Designing a nanobody against a bacterial MerR family regulator

A valine on one of the target's helices lies directly against the CDR2 loop of the starting nanobody, and it makes a useful landmark. The target is a bacterial transcriptional regulator of the MerR family, possibly a single domain of it. Every structure and binding outcome here is computed, and none is measured.

Target sequence: MTKQQHRIEITTLCRHYQVERTFFSLLSDIGLIETITIQDSLYVDETDIRLIDKIIRLHRELNINPEGIDVIINLLDRIDDLEQQLTASQNRLGLYENN

Starting nanobody: QVKLEESGGGLVQAGRSLRLSCAASEHTSSYDVMGWFRQAPGKERESVAVINTSDGRTSYADSVKGRFTISRDNAKKTLYLQMNSLKPEDTAVYYCAAINVFPEIEVSWGQGTQVTVSS

Computed backbone of the complex, before any changes:
């Protein structure tokens, strides 16, 4: 069975961000990210990369523990929702712009 | 842009309490998250406590849970940190921070206030 793929293996993220695999396991355990196991390897959906980047930046730059990152991340989900609503509204308005 | 000014630091004996204040130039609800951070000599700055300004959720570093309480008074544009049962290892410069998460994560820092806990 072939799955439609926009997934990134965790080991790739570990190399890119220079964090240990246990960091991602912790994030999954507390519910901040969702991981998928395929043939003994862990993956994340590519659409979650923007979220993961923000989590890594909060952790590295501010030295915030996972519970604090959880507090912050709820706000990011709401911002993404509002951005999607704004984009939809802007697309409707685009028909009325001169030129 | 928020301007942040910490106060209330000083020298205090172990086991005693201290209350830090952070005066902000804007209402605390103008930022998504506010928090207290600290930096001890020779160590990296670390998160002490954060508060989500919309829903009031808080989180604390393990080393301060049960002893420190973050709170805010939006009308007075002030963030607080109540520090009880202070220990010598709490000695650090404490920084107030306002965190904006949209469109990118941005942090505004205060200048810091020294807390020194003697045994």
């Amino acid at each position: 069975m072939t799955k439609q793929q926009h997934r990134i293996e965790i080991t790739t993220l570990c190399r890119h961000y220079q964090v240990e695999r246990t960091f991602f396991s912790l994030l999954s355990d507390i519910g901040l990210i969702e991981t998928i196991t395929i043939q003994d390897s862990l993956y994340v959906d590519e659409t979650d990369i923007r979220l993961i980047d923000k989590i890594i930046r909060l952790h590295r730059e501010l030295n915030i523990n996972p519970e604090g990152i959880d507090v912050i991340i709820n706000l990011l989900d709401r911002i993404d929702d509002l951005e999607q609503q704004l984009t939809a509204s802007q697309n409707r308005l685009g028909l009325y712009e001169n030129n | 842009q928020v301007k942040l000014e910490e106060s209330g630091g000083g020298l205090v004996q172990a086991g005693r309490s201290l209350r830090l204040s952070c005066a902000a130039s804007e209402h605390t609800s103008s930022y998504d998250v506010m928090g207290w951070f600290r930096q001890a000599p020779g160590k990296e700055r670390e998160s002490v406590a954060v508060i989500n300004t919309s829903d009031g959720r808080t989180s604390y570093a393990d080393s301060v849970k049960g002893r420190f309480t973050i709170s805010r008074d939006n009308a007075k544009k002030t963030l607080y940190l109540q520090m009880n049962s202070l220990k010598p290892e709490d000695t650090a410069v404490y920084y107030c921070a306002a965190i904006n998460v949209f469109p990118e994560i941005e942090v505004s820092w205060g200048q810091g206030t020294q807390v020194t806990v003697s045994s």

Residues are numbered sequentially along each chain, without an antibody numbering scheme. The landmark is target Val71, with Asp70 and Ile72 on either side. The binder's framework lies against target Leu62 and Ile64, and CDR3 reaches target Lys54 and Leu58. Each variant is compared with the parent sequence, meaning the best design so far, and every replacement is in the binder.

1. Pro103 to His: the predicted call is no difference. This CDR3 proline hydrogen bonds to target Lys54 through its backbone, whereas histidine only grazes that residue. Losing the bond costs little, which suggests that it carries little of the interface. Proline stays.

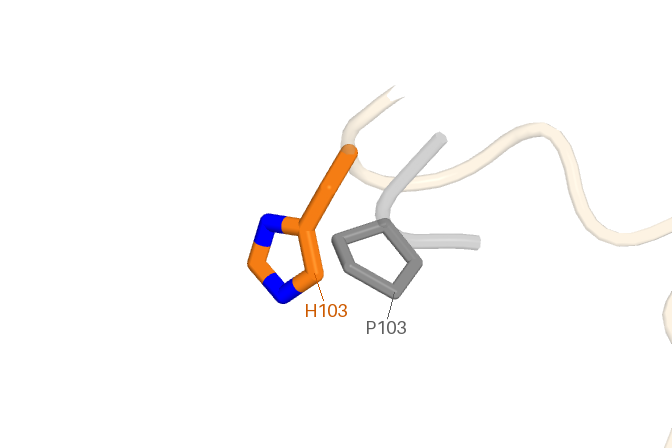
Pro103 to His, with the old side chain gray and the new one orange; target residues are blue in the close-ups, but none is near enough to appear here. These views use one predicted model apiece and draw its polar contacts as dashes; the discussion ignores those that don't recur across predictions.

2. Think of Ser59 to Arg as a large downgrade to predicted binding. The CDR2 serine hydrogen bonds to the backbone of target Gly68, and with arginine the model finds no reliable binding arrangement. Glycine lets a partner come very close to the helix, probably leaving too little room for a long side chain.

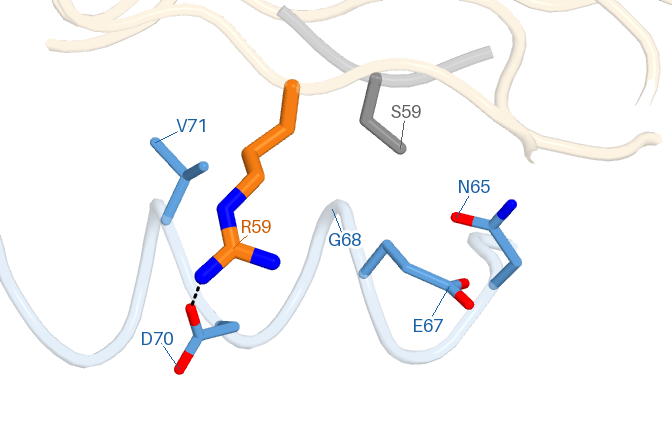
Ser59 to Arg, with target Asn65, Glu67, Gly68, Asp70 and Val71.

3. The binder with Ser59 to Leu is predicted to be a weaker hit than the parent sequence. Again the placement on the target is uncertain. Leucine is uncharged, so arginine's charge is unlikely to be the whole problem; added bulk and the loss of the serine hydroxyl are plausible causes. Serine stays.

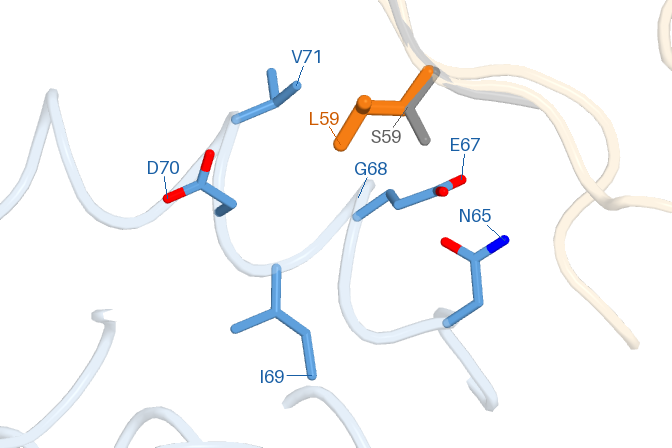
Ser59 to Leu, laid onto the earlier pose, near target Glu67, Gly68 and Val71.

4. Thr58 to Ile together with Ser59 to Asn is likely to be beneficial for binding, according to the prediction. Position 58 hardly reaches target Val71 with either residue. Asn59 trades serine's hydrogen bond for packing against target Gly68 and Val71. Elsewhere, binder Asp55 gains a hydrogen bond to target Asn74 and CDR3 adds packing, while binder Ser47 loses its backbone bond to target Asn63. Neither replacement can be credited alone, and both enter the parent sequence.

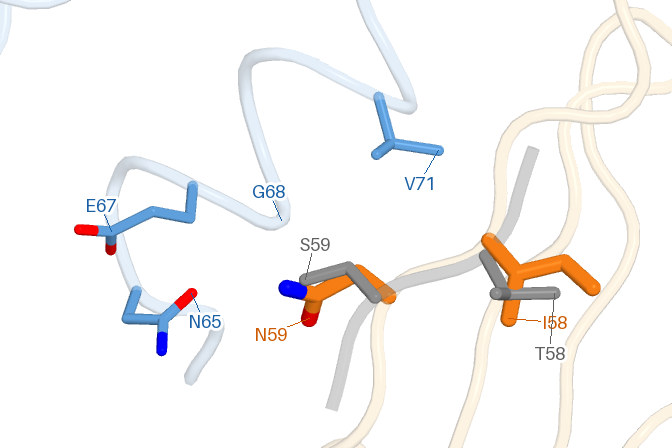
Thr58 to Ile and Ser59 to Asn, with target Asn65, Glu67, Gly68 and Val71.

5. With Phe102 to Leu in place, the modelled binder appears to underperform the parent sequence. The CDR3 phenylalanine rests against target Lys54, Ile73, Arg78 and Asp81, while leucine reaches only Asp77. Hydrogen bonds from binder Asp55 and Val101 also disappear. A broad aromatic ring probably covers this surface better than a smaller aliphatic group, and it is retained.

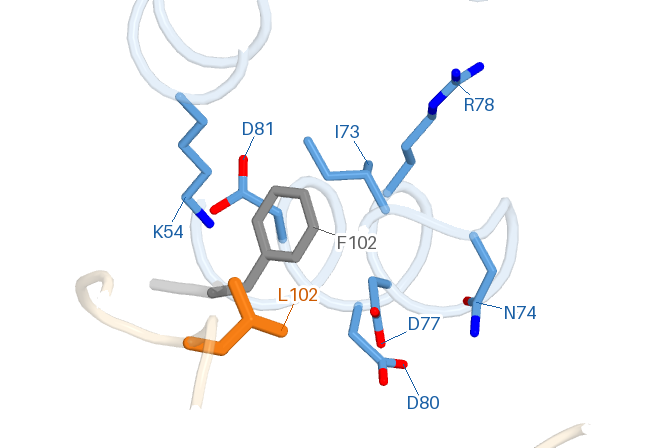
Phe102 to Leu, with target residues including Lys54, Ile73, Asp77, Arg78 and Asp81.

6. The Val107 to Ala form is predicted to grip the target less tightly. Both side chains merely brush target Leu62, so the local contacts do not explain the result. Farther away, binder Ser54 loses its hydrogen bond to target Asn74 and binder Phe102 leaves target Lys54, although other contacts form. Valine stays.

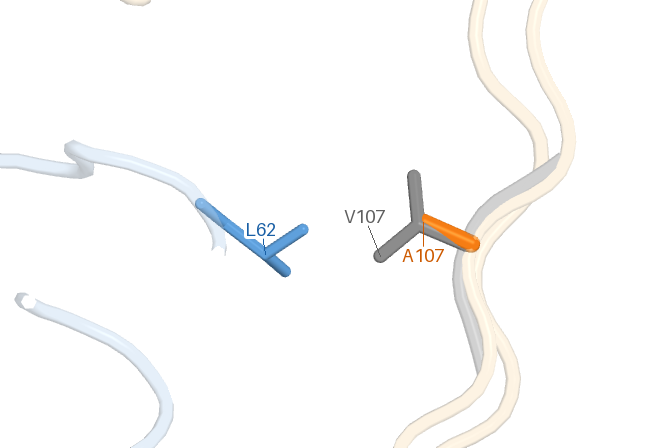
Val107 to Ala beside target Leu62, with the old binder laid onto the new pose.

7. Asn59 to Val: the predicted call is far worse. Asparagine lies against target Gly68 and Val71, but valine yields no dependable pose. Because valine is compact, size alone cannot account for this position's preferences. It seems to need polarity as well, and Asn59 is kept.

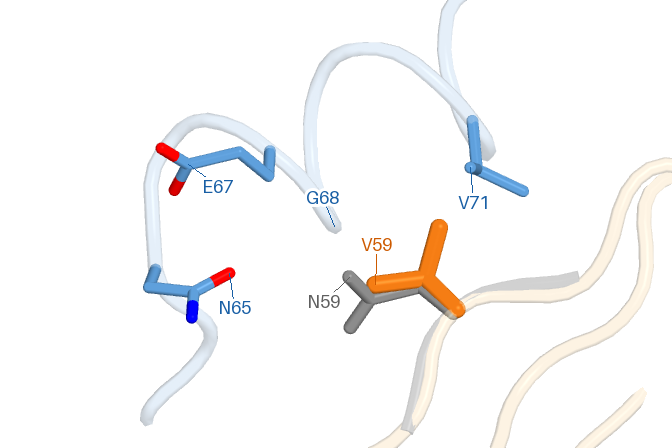
Asn59 to Val, laid onto the earlier pose, with target Asn65, Glu67, Gly68 and Val71.

8. Think of Val50 to Phe plus Ser54 to Met as a downgrade to predicted binding. In CDR2, Phe50 extends valine's contact with target Val71 to Ile64, Gly68 and Ile72. Met54 gives up serine's hydrogen bond to target Asn74 and finds no lasting partner. Binder Asp55 also loses Asn74, and binder Phe102 loses some packing. Wider contact at one position evidently need not improve the whole, though either replacement could be responsible. Neither is kept.

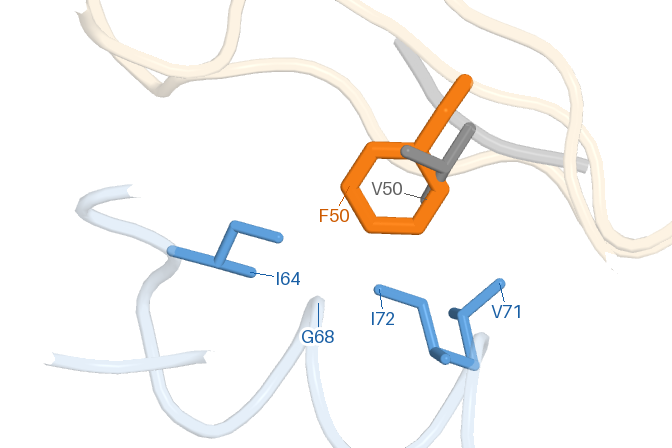
Val50 to Phe, from the variant that also carries Ser54 to Met, with target Ile64, Gly68, Val71 and Ile72.

9. The binder with Asn52 to Asp is modelled as a much weaker hit than the parent sequence. This CDR2 asparagine hydrogen bonds to the backbone of target Val71, and the aspartate variant cannot be placed with confidence. Aspartate has nearly the same shape but cannot donate a hydrogen bond to a backbone carbonyl. It also brings negative charge toward an acidic stretch of the target. Either could explain the loss, and asparagine stays.

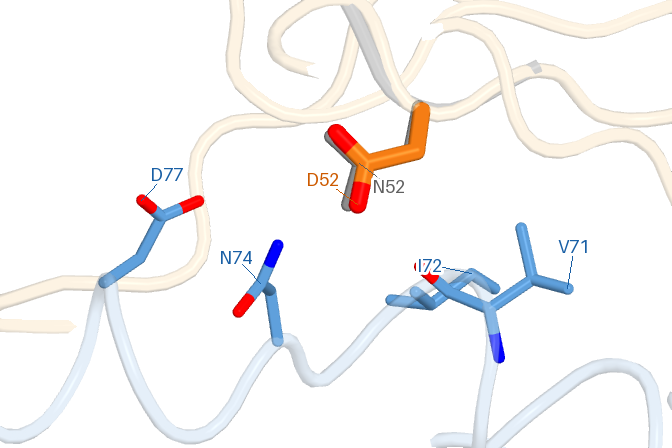
Asn52 to Asp, laid onto the earlier pose, with target Val71, Ile72, Asn74 and Asp77.

10. Arg57 to Phe is expected to be strongly detrimental to binding. The binder's CDR2 arginine forms a salt bridge with target Asp70, hydrogen bonds to its backbone and packs against it and Val71. With phenylalanine, no convincing complex emerges. The ring could offer packing but neither charge nor hydrogen bond donors, so those polar interactions probably matter. Arginine is retained.

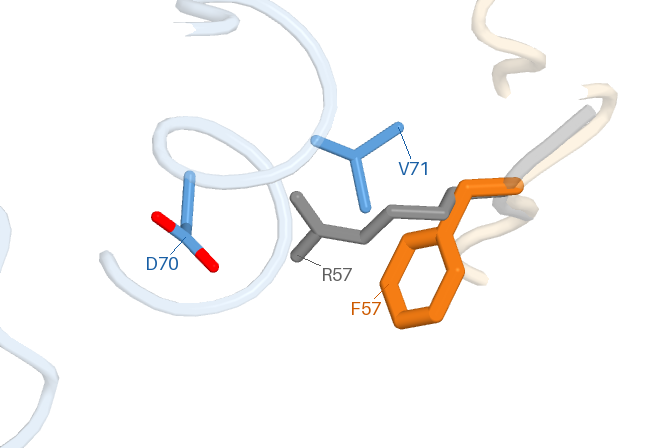
Arg57 to Phe, laid onto the earlier pose, with target Asp70 and Val71.

11. With Ile105 to Val in place, the binder appears to match the parent sequence in predicted binding. Both CDR3 side chains nestle against target Lys54, Arg57 and Leu58, and Val105 adds a backbone hydrogen bond to that arginine. The patch seems content with either branched hydrophobe. With no clear gain, isoleucine stays.

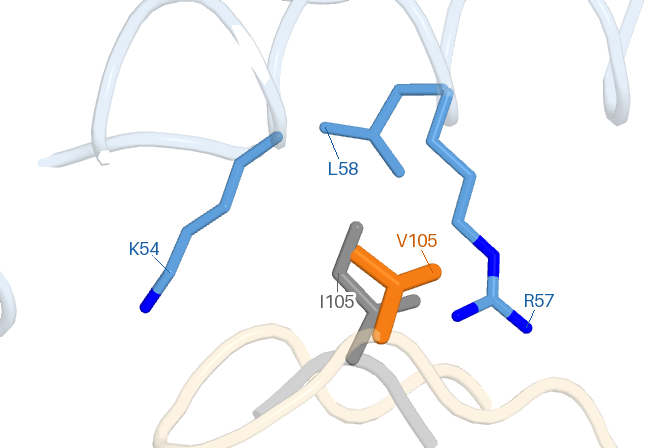
Ile105 to Val, with target Lys54, Arg57 and Leu58.

12. The Val33 to Ala form is predicted to grip the target more tightly. This CDR1 position touches target Ile72 before and after. Binder Arg45 and Ser47 regain backbone hydrogen bonds to target Asn63, and binder Asn59 reaches target Glu67, while binder Asp55 loses its bond to target Asn74. The smaller side chain may let the two surfaces settle together more comfortably. Ala33 joins the parent sequence.

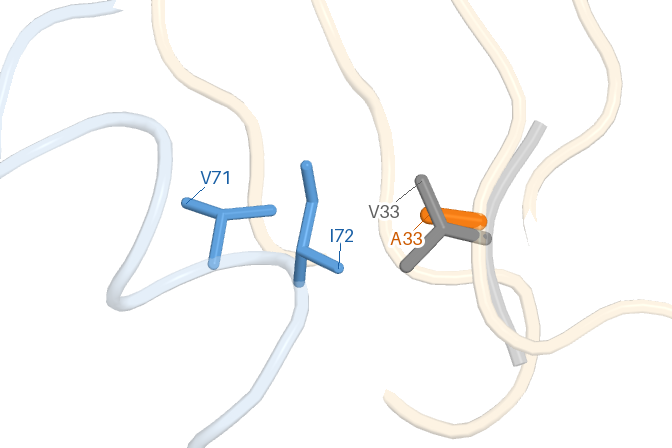
Val33 to Ala, with target Val71 and Ile72.

13. Ala33 to Tyr: the computed call is much worse. Alanine fits against target Ile72, whereas tyrosine leaves the binding arrangement unresolved. Alanine, valine and tyrosine fare progressively worse as they grow, which suggests a tight space. Alanine stays.

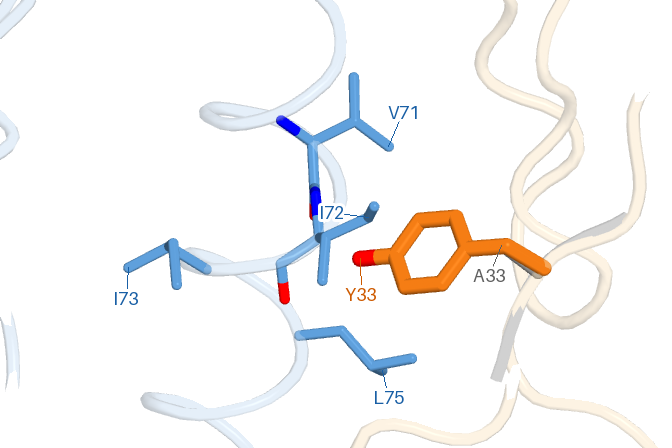
Ala33 to Tyr, with target Val71, Ile72, Ile73 and Leu75.

14. Think of Asn59 to Arg as a large predicted downgrade. Asparagine now contacts target Glu67, Gly68 and Val71, and arginine again gives no trustworthy pose. The nearby glutamate might seem a natural partner, but opposite charges help only if the side chain fits, and here it probably does not. Asparagine stays.

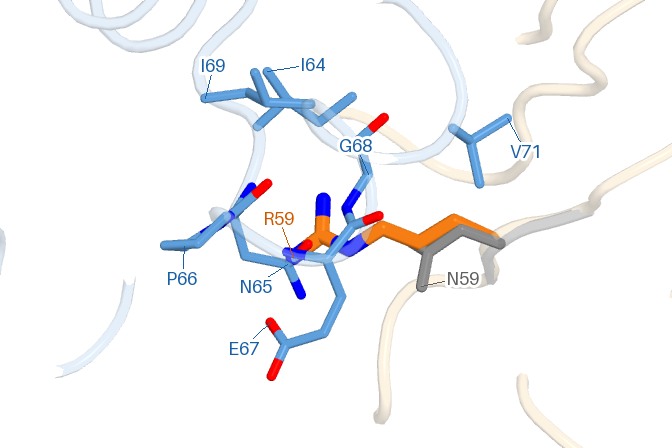
Asn59 to Arg, laid onto the earlier pose, near target Asn65, Glu67, Gly68 and Val71.

15. The binder with Val101 to Ser is predicted to be a stronger hit than the parent sequence. In CDR3, valine packs against target Lys54, Leu58 and Ile73. Serine gives up that packing, keeps the backbone bond to Lys54, and adds hydrogen bonds to target Asp77 and the backbone of Asn74. Binder Asp32 and Phe102 also engage Asn74, although a few contacts elsewhere lapse, including the backbone bond from binder Ser47. A small hydroxyl group apparently suits these polar neighbors, and Ser101 is carried forward.

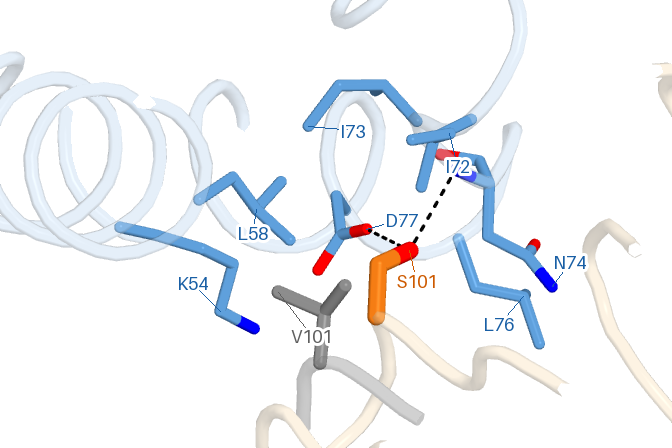
Val101 to Ser, with target residues including Lys54, Leu58, Ile73, Asn74 and Asp77.

16. Val50 to Gln together with Ile58 to Trp is likely to be detrimental to binding in the model. Gln50 keeps valine's contacts with target Ile64 and Val71 but loses Gly68. Trp58, like isoleucine, scarcely meets Val71, and binder Asn59 gains a hydrogen bond to target Asn65. A polar amide may sit poorly on this hydrophobic patch, but the pairing leaves the cause open. Neither replacement is adopted.

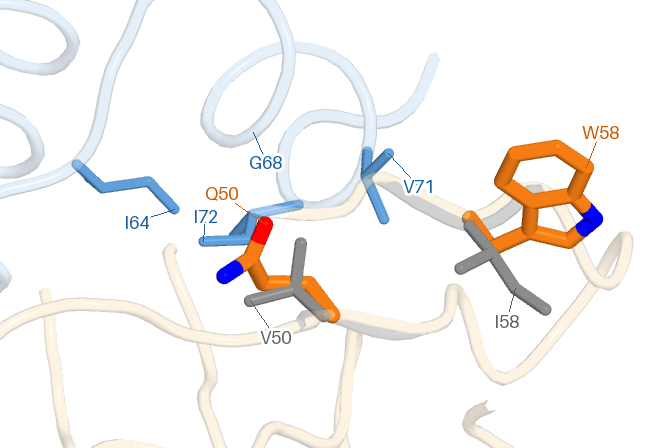
Val50 to Gln and Ile58 to Trp, with target Ile64, Gly68, Val71 and Ile72.

17. With Asn59 to Leu in place, the binder is predicted to underperform the parent sequence by a wide margin. Asparagine sits on target Glu67 and Gly68, while leucine meets Val71 and Leu75 in a different pose. Those hydrophobic contacts therefore belong to a rearranged complex, and they apparently do not make up for the original fit. Asparagine stays.

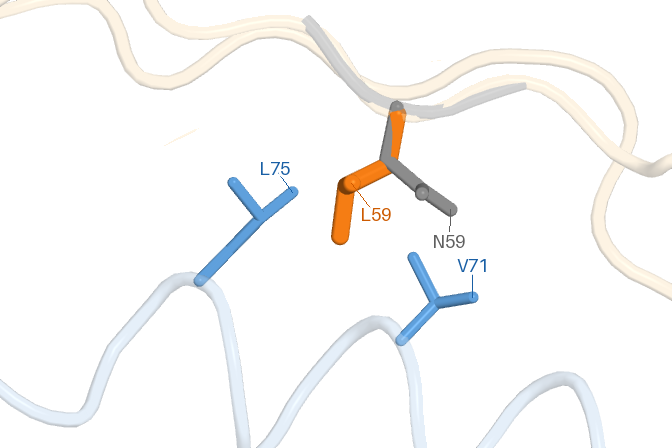
Asn59 to Leu, with target Val71 and Leu75 and the old binder laid onto the new pose.

The best design overall is variant 15, which carries Val33 to Ala, Thr58 to Ile, Ser59 to Asn and Val101 to Ser. Its predicted binding is far better than that of the start, and its interface is modelled with confidence.

Final nanobody: QVKLEESGGGLVQAGRSLRLSCAASEHTSSYDAMGWFRQAPGKERESVAVINTSDGRINYADSVKGRFTISRDNAKKTLYLQMNSLKPEDTAVYYCAAINSFPEIEVSWGQGTQVTVSS

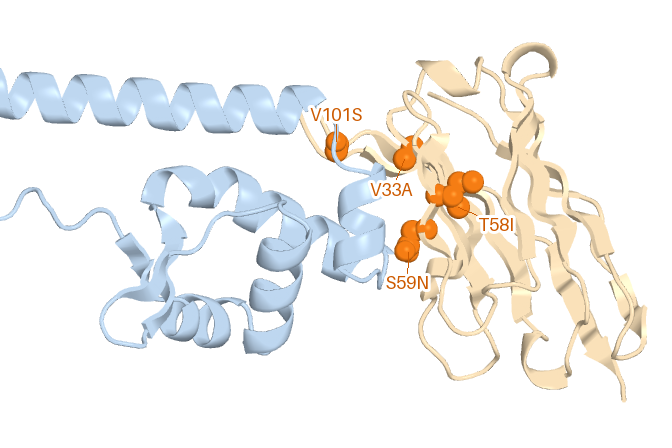
The final complex, with the target pale blue, the binder pale orange and the side chains that differ from the start shown as orange spheres.

For this target, the predictions favor a close hydrophobic fit bordered by well-placed polar groups. In CDR2, they favor the amide of Asn52 at the backbone of target Val71, the positive charge of Arg57 at target Asp70, and a small polar residue at position 59 over target Gly68. Position 33 does best with a very small side chain against target Ile72. In CDR3, they favor serine at 101 for target Asn74 and Asp77, an aromatic ring at 102, and isoleucine or valine at 105 against target Leu58. Binder Val107, with the untested framework residues Phe37 and Trp109, covers target Leu62. Val50 rests on target Ile64 and Val71, though its alternatives are tested only in pairs.

The predictions argue against bulk at position 33, long or hydrophobic side chains at 59, negative charge at 52, an uncharged ring at 57, and trimming the side chains at 102 or 107.